# Design review: a minibinder against Salinisphaera N-acetyltransferase GCN5

The starting design is a 64-residue minibinder that sets four strands and a helix against its target, the N-acetyltransferase GCN5 from Salinisphaera. All structures and binding effects here are computed, and experiments might show otherwise.

Target sequence: MDPIELVAADTPSLLLELSALAHVIWRQHYTPIIGRKQVEYMLHGGYSESALNEQLAAGTRFTLARRGPRFLAFAAVSPDSDAPKTAWLDKLYVHIEARNLGVGRRLVERACEQARTFGADTLRLRVNRDNAESITAYQRIGFEIEQEDVKDIGHGFVMDDYIMAMPVERLTTVD

Starting design: QFDERPVEFSIHLGRDKKGKKVYLLMKDGKFFKYAYTLKKAIQFAQRYIEKNPDKRYRIYLNLN

The predicted pose of the binder on its target:
């Protein structure tokens, strides 16, 4: 069985691979919900090569996970220019066939390494409070719920998220 | 070009007054439209984009 390798997606060919993996994951998950045309529209808007290059230029870093010739997962981590000690885990997608292989944890560990290059000491993410499956998965990796992020949108609407956080250093619990 | 940053749409999960889940379409970080299905929320962004063809766009799902 081939080992799983992590690679930085910072060349045109690797950004195309990231885009291709995103297309596979999105088509499988969202086509039954929103149809093929809307999936293609969303992928162009967020995962085209030009969209990915704009994110790279803004400081986002992408990591792909592959086993042999197959790409199975990716993550995106970004600096926060208003809060330099924070890095954001913007995306973490693991193909269903690669679940339970520890790929998500490895991608988060790499995201922590990248966050350290930004000068951050904490890796954070947002997750809707009702997404218990994702919250549990993030907790297993090492995130903890840090605070509620409730935004009053007006007109009777709210966004009701958790901010989850973990330290970027590999320190013991007595740190 | 350098003055034409893309219009950024993002779709988030929220709740209405009765606690019912709703999709919130944000435009450039501000509330724009809402819908009770993801399909309709995306359609609102598409309609804006179709009416404003001179602008670049990015669209993200933040449904975590």
């Amino acid at each position: 069985m081939d080992p799983i390798e992590l690679v930085a997606a910072d060349t045109p060919s690797l950004l195309l691979e990231l885009s291709a993996l995103a297309h596979v994951i999105w088509r499988q998950h969202y086509t039954p919900i929103i149809g093929r045309k809307q999936v293609e529209y969303m992928l162009h808007g967020g995962y085209s090569e030009s969209a990915l290059n704009e994110q790279l230029a803004a400081g986002t870093r992408f990591t792909l996970a592959r086993r042999g010739p197959r790409f199975l997962a990716f993550a995106a981590v970004s600096p926060d220019s208003d809060a330099p000690k924070t890095a954001w885990l913007d995306k973490l997608y693991v193909h269903i066939e690669a679940r339970n292989l520890g790929v998500g944890r490895r991608l988060v560990e790499r995201a922590c390494e990248q966050a350290r290059t930004f000068g951050a000491d904490t890796l954070r993410l947002r997750v809707n409070r009702d997404n218990a499956e994702s919250i549990t998965a993030y907790q297993r990796i090492g995130f903890e719920i840090e605070q509620e992020d409730v935004k009053d949108i007006g007109h009777g609407f709210v966004m009701d998220d958790y901010i989850m956080a973990m330290p970027v250093e590999r320190l013991t619990t007595v740190d | 070009q350098f003055d034409e940053r893309p219009v950024e749409f993002s779709i988030h999960l929220g709740r209405d007054k009765k606690g019912k889940k709703v999709y919130l379409l944000m435009k450039d970080g501000k509330f724009f439209k809402y819908a009770y299905t993801l399909k309709k929320a995306i359609q609102f962004a598409q309609r804006y984009i179709e009416k404003n063809p001179d602008k670049r766009y990015r669209i993200y799902l933040n449904l975590n």

The binder's first strand and the loop after it form backbone hydrogen bonds with target Val158 and Gly156, while binder Val22, Leu24, Phe31 and Tyr34 gather around target Phe157. The binder's helix lies along target Tyr30, Ile34, Gln38, Tyr41 and Met42. Its fourth strand makes salt bridges to target Glu54 and places Leu61 against target Trp26, Tyr30 and Met42.

1. The Ala45Asn variant's predicted affinity stays about level with that of the starting design, which remains the incumbent. Ala45, on the binder's helix, has no steady contact with the target, whereas Asn45 lies against target Tyr41 and hydrogen-bonds to it. The backbone hydrogen bond between binder Ile59 and target Gly45 is lost, which may offset the gain.

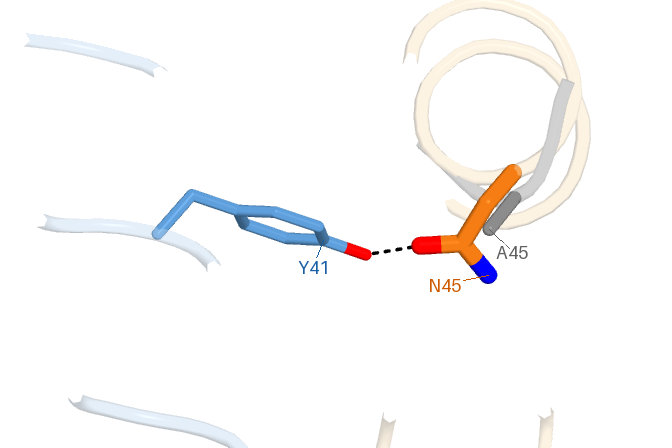
Ala45Asn beside target Tyr41, with the old side chain in gray, the new one in orange and the target residue in blue. Only one of the repeated predictions is pictured each time, with dashes for its possible hydrogen bonds; only those that persist from model to model count as bonds in the text.

2. Given Gln43Met, the variant is expected to roughly equal the incumbent in binding the target. Glutamine and methionine both merely graze target Gln38 from this helix position, so a more hydrophobic side chain probably finds little to bury. The binder keeps Gln43.

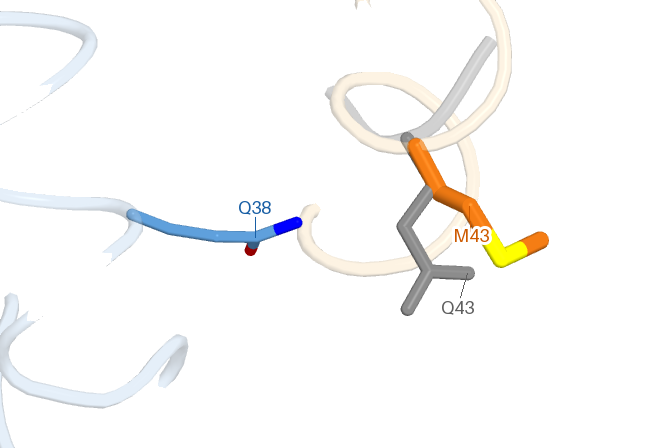
Gln43Met near target Gln38.

3. Binding after Arg15Glu/Leu61Met is predicted to be worse than the incumbent's, and the pair is dropped. Binder Arg15 forms a salt bridge with target Asp160, and binder Leu61 sits against target Trp26, Tyr30 and Met42. The variant cannot be placed reliably, so its contacts are unknown. Glutamate could repel Asp160, and flexible methionine could fit the hydrophobic patch less well, but the two effects cannot be separated.

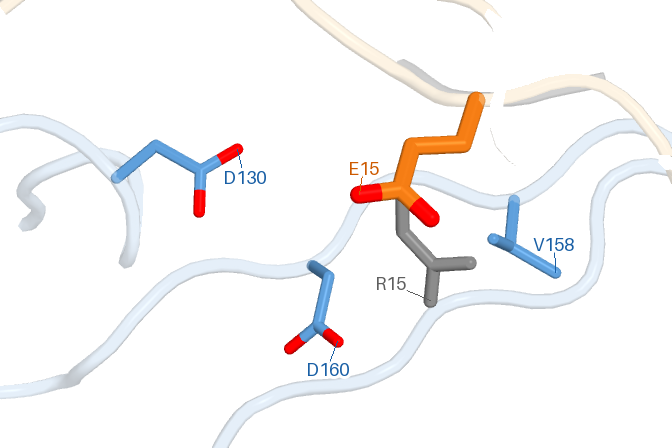
Arg15Glu with target Asp130, Val158 and Asp160.

4. Grafting Tyr34Phe onto the incumbent improves its modelled grip on the target, and this design becomes the incumbent. Either ring, on the binder's third strand, rests against target Phe157; removing the hydroxyl may suit these nonpolar surroundings. The binder's terminal Asn64 also gains contact and a hydrogen bond with target Tyr138, so the benefit may be partly indirect.

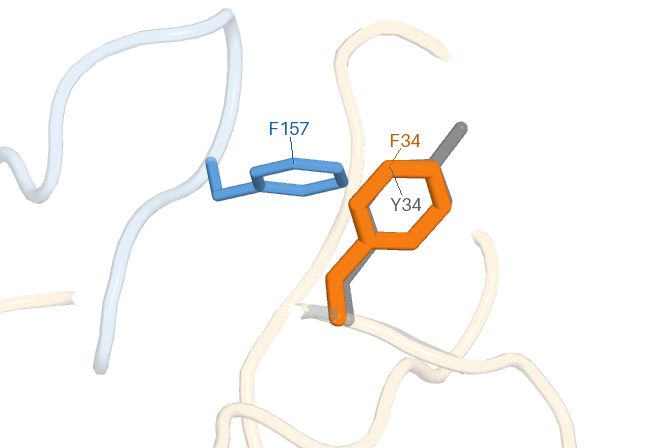
Tyr34Phe beside target Phe157.

5. The Ala45Asn/Ile49Val variant's predicted affinity rises far above the incumbent's, and both mutations are carried forward. Binder Asn45 again meets target Tyr41 and hydrogen-bonds to it, while Val49 only brushes the ring that Ile49 leaned on. Tyr41 also gains contact with binder Ile42 and loses it with binder Ile59. Ala45Asn alone is neutral in design 1, so the smaller valine may let Tyr41 settle against the asparagine. That is an inference, since Ile49Val is not tested alone and the background now includes Phe34.

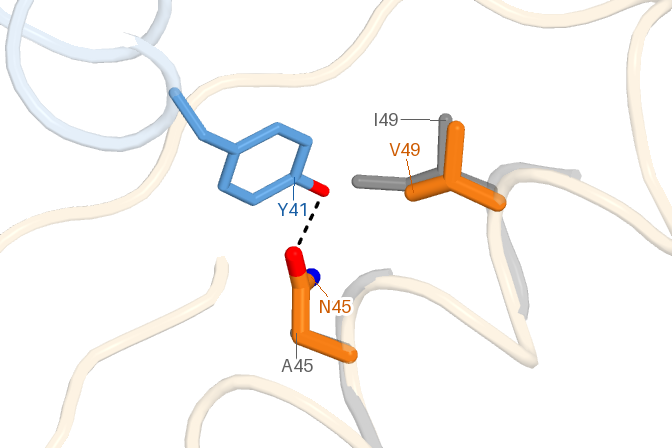
Ala45Asn/Ile49Val around target Tyr41.

6. Given Leu38Trp, the variant is expected to fall far short of the incumbent in binding. Leu38, on the binder's helix, nestles against target Tyr30 and Ile34. No dependable bound arrangement emerges with tryptophan, so its contacts offer no explanation, though the indole may simply be too large for the space. Leu38 stays.

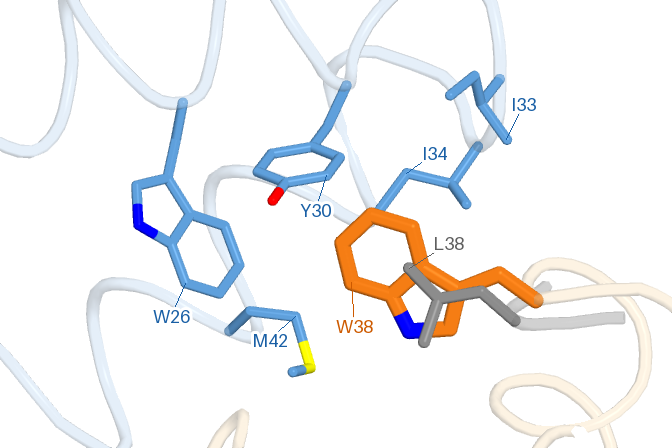
Leu38Trp among target Trp26, Tyr30, Ile33, Ile34 and Met42.

7. Binding after Arg58Leu is computed to be better than the incumbent's, and this design takes its place. Arg58, on the binder's fourth strand, touches target Ala51, hydrogen-bonds to Ser50 and forms a salt bridge with Glu54. Leucine gives up the polar bonds and lies against Ala51 and Glu54. Binder Pro6 now reaches Glu54 and binder Ile59 presses against target Tyr41 and Gly45, although binder Tyr60 leaves target Gly46. Nonpolar contact may be worth more here than bonds that require stripping water from a flexible, charged side chain.

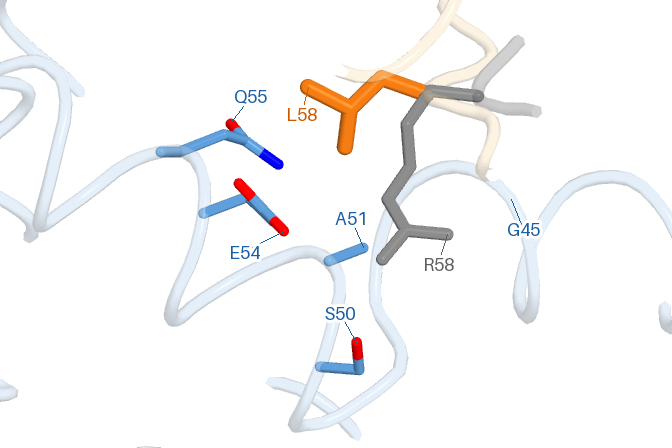
Arg58Leu with target Gly45, Ser50, Ala51, Glu54 and Gln55.

8. Grafting Ile59His onto the incumbent greatly loosens its predicted grip, so Ile59 is retained. Histidine keeps the isoleucine's contacts with target Tyr41, Met42 and Gly45, including the backbone hydrogen bond to Gly45. However, binder Asn45 loses its hold on Tyr41 entirely. A polar ring probably suits this hydrophobic spot poorly and may disturb the neighboring tyrosine.

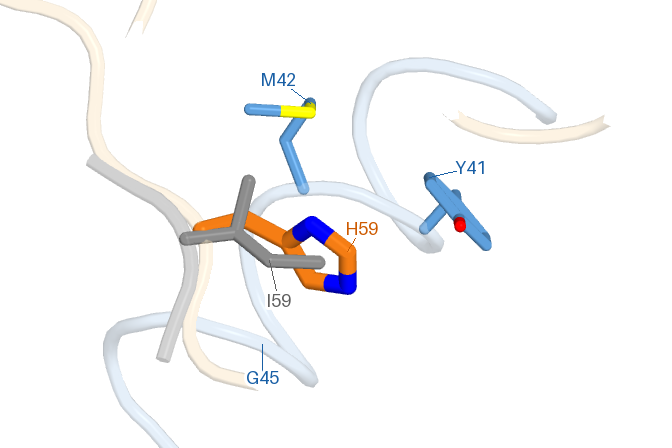
Ile59His beside target Tyr41, Met42 and Gly45.

9. The Val7Ile variant's computed affinity stays roughly level with the incumbent's. Neither residue makes lasting contact with the target from this position on the binder's first strand, so the extra carbon presumably has nothing to engage. The mutation is not kept.

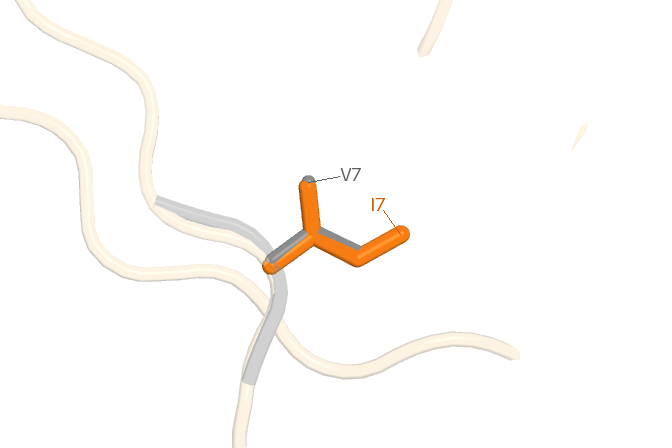
Val7Ile, with no target residue close enough to be drawn.

10. Given Leu24Arg, the variant is expected to bind far more weakly than the incumbent, and it is set aside. Leu24, on the binder's second strand, contacts target Phe157 and Met159. Arginine keeps Met159 but trades Phe157 for target Ile153. Binder Phe31 also loses Phe157, and binder His12 loses Met159. A charge probably disrupts this hydrophobic cluster, and gains elsewhere, including a salt bridge from binder Arg15 to target Asp130, do not appear to compensate.

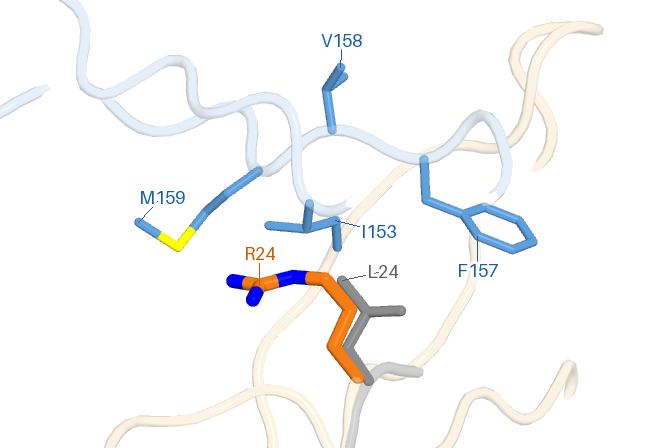
Leu24Arg with target Ile153, Phe157, Val158 and Met159.

11. Binding after Asn45Tyr is predicted to be far worse than the incumbent's, so Asn45 stays. The new tyrosine still touches target Tyr41 but lacks the asparagine's hydrogen bond, and binder Ile42 and Ile59 both lose contact with Tyr41. Because alanine is tolerated here in earlier designs, crowding by the large ring is a likely factor beyond the missing bond.

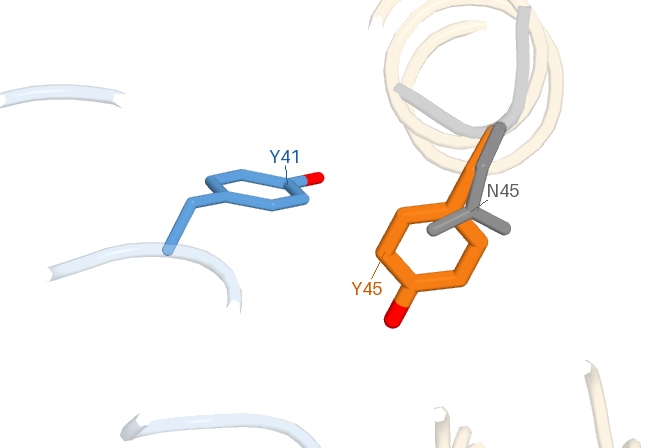
Asn45Tyr beside target Tyr41.

12. Grafting His12Asp onto the incumbent loosens its modelled grip, and the mutation is discarded. Both side chains reach target Met159 from the binder's first strand, and binder Leu24 gains contact with target Ile153, so the contacts do not explain the decline. A carboxylate may be a poorer neighbor for methionine than the histidine ring.

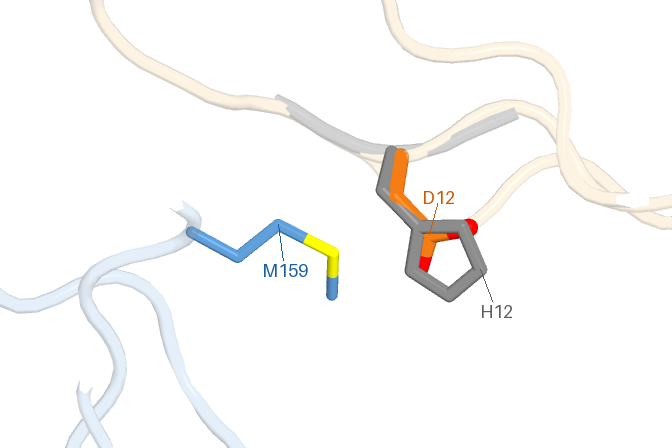
His12Asp next to target Met159.

13. The Val49Ser variant's predicted affinity sinks below the incumbent's, and Val49 remains. Valine only skims target Tyr41, whereas serine hydrogen-bonds to it, and binder Asn45 adds a backbone hydrogen bond to the same residue. These bonds may not repay the cost of displacing water, and serine offers less nonpolar cover for the ring.

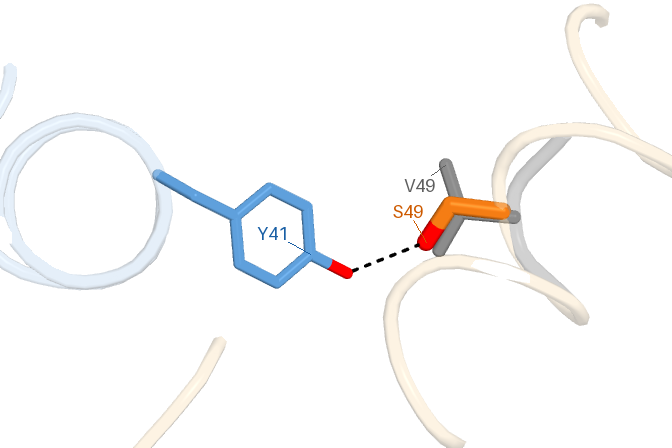
Val49Ser near target Tyr41.

14. Given Arg56Lys/Leu61Ile, the variant is expected to fall far short of the incumbent in binding, and neither mutation is kept. Binder Lys56 preserves the salt bridge to target Glu54, and binder Ile61 still meets target Trp26, Tyr30 and Met42. Binder Leu63 even gains contact with Tyr30, so the contacts leave the loss unexplained. Isoleucine's branching or lysine's different geometry could be responsible, but neither is tested alone.

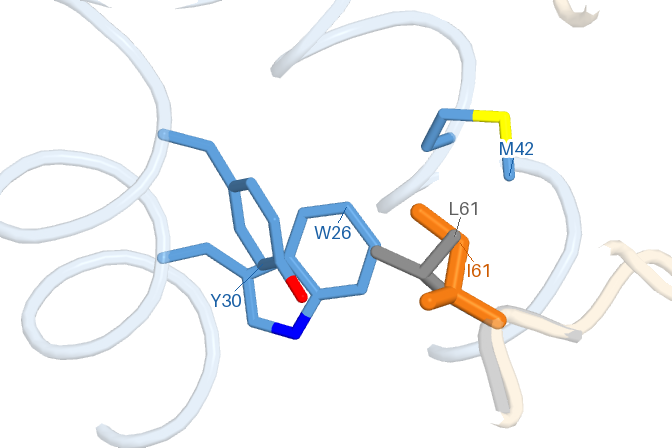
Leu61Ile among target Trp26, Tyr30 and Met42.

15. Binding after Gln43Arg is computed to be about on par with that of the incumbent, which is unchanged. Like glutamine and methionine, arginine makes only glancing contact with target Gln38. This binder position seems too peripheral for its chemistry to matter much.

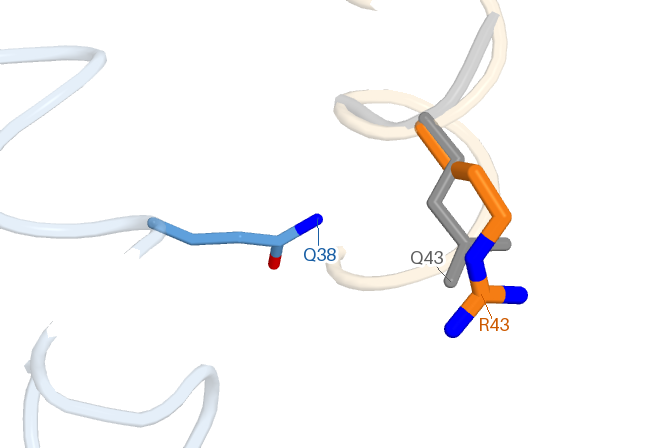
Gln43Arg near target Gln38.

16. Grafting Phe31Asn/Ile59Leu onto the incumbent greatly loosens its predicted grip, and the pair is dropped. Binder Phe31 covers target Ile153, His155 and Phe157, whereas asparagine offers only a hydrogen bond to the Ile153 backbone. Binder Leu59 keeps the isoleucine's contacts and adds a backbone hydrogen bond with target Gly46. Despite some new contacts elsewhere, binder Leu24 leaves Phe157, and hydrogen bonds are lost from binder Lys17 to target Gly156 and from binder Gln46 to target Gln38. Removal of the aromatic ring is a plausible cause, but Ile59Leu cannot be excluded.

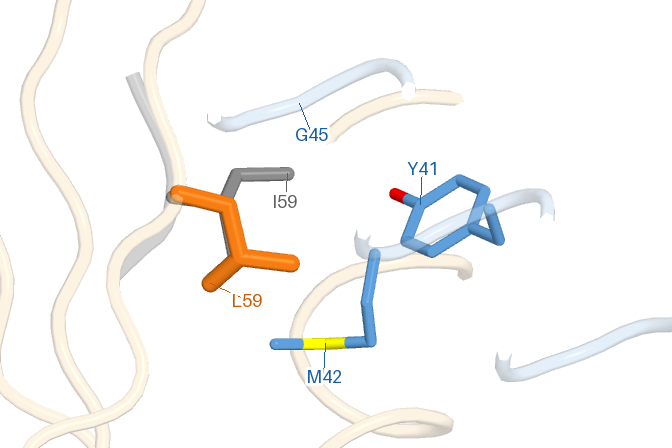
Ile59Leu beside target Tyr41, Met42 and Gly45.

The best design overall is design 7, which carries Tyr34Phe/Ala45Asn/Ile49Val/Arg58Leu. It is predicted to bind far better than the starting design, and its interface is modelled with confidence.

Final design: QFDERPVEFSIHLGRDKKGKKVYLLMKDGKFFKFAYTLKKAIQFNQRYVEKNPDKRYLIYLNLN

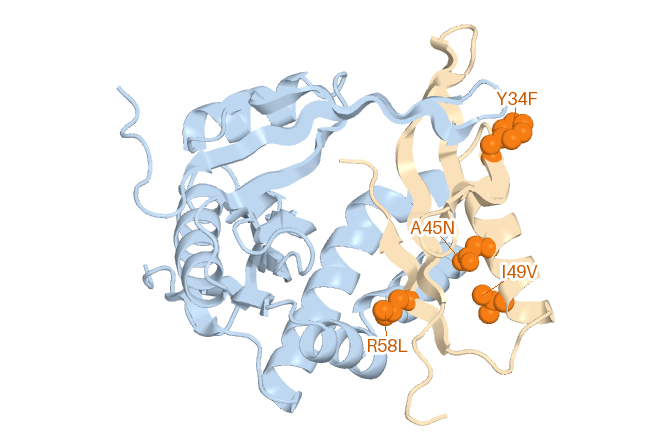
The whole final complex, with the target in pale blue, the binder in pale orange and the side chains that differ from the start as orange spheres.

Around target Phe157 and Met159, the predictions favor a hydrophobic cluster of binder Val22, Leu24, Phe31 and Phe34, with phenylalanine preferred to tyrosine at 34. Beside it, the favored design keeps binder His12, the backbone pairing with target Gly156 and Val158, and binder Arg15 opposite target Asp160. Around target Tyr41, the predictions favor a compact hydrogen-bonding asparagine at binder position 45 together with a small nonpolar valine at 49, supported by binder Ile42 and Ile59. They also favor leucine at binder position 38, against target Tyr30 and Ile34, and at 58, against target Ala51 and Glu54. Binder Arg15, Phe31, Arg56 and Leu61 are sensible to retain, although each is changed only as part of a pair.

The predictions disfavor arginine at binder position 24, aspartate at 12, large rings at 38 or 45, histidine at 59 and serine at 49, while positions 7 and 43 appear indifferent to the substitutions tried. Overall, they favor well-sized, mostly nonpolar side chains, and an added hydrogen bond does not by itself improve predicted binding.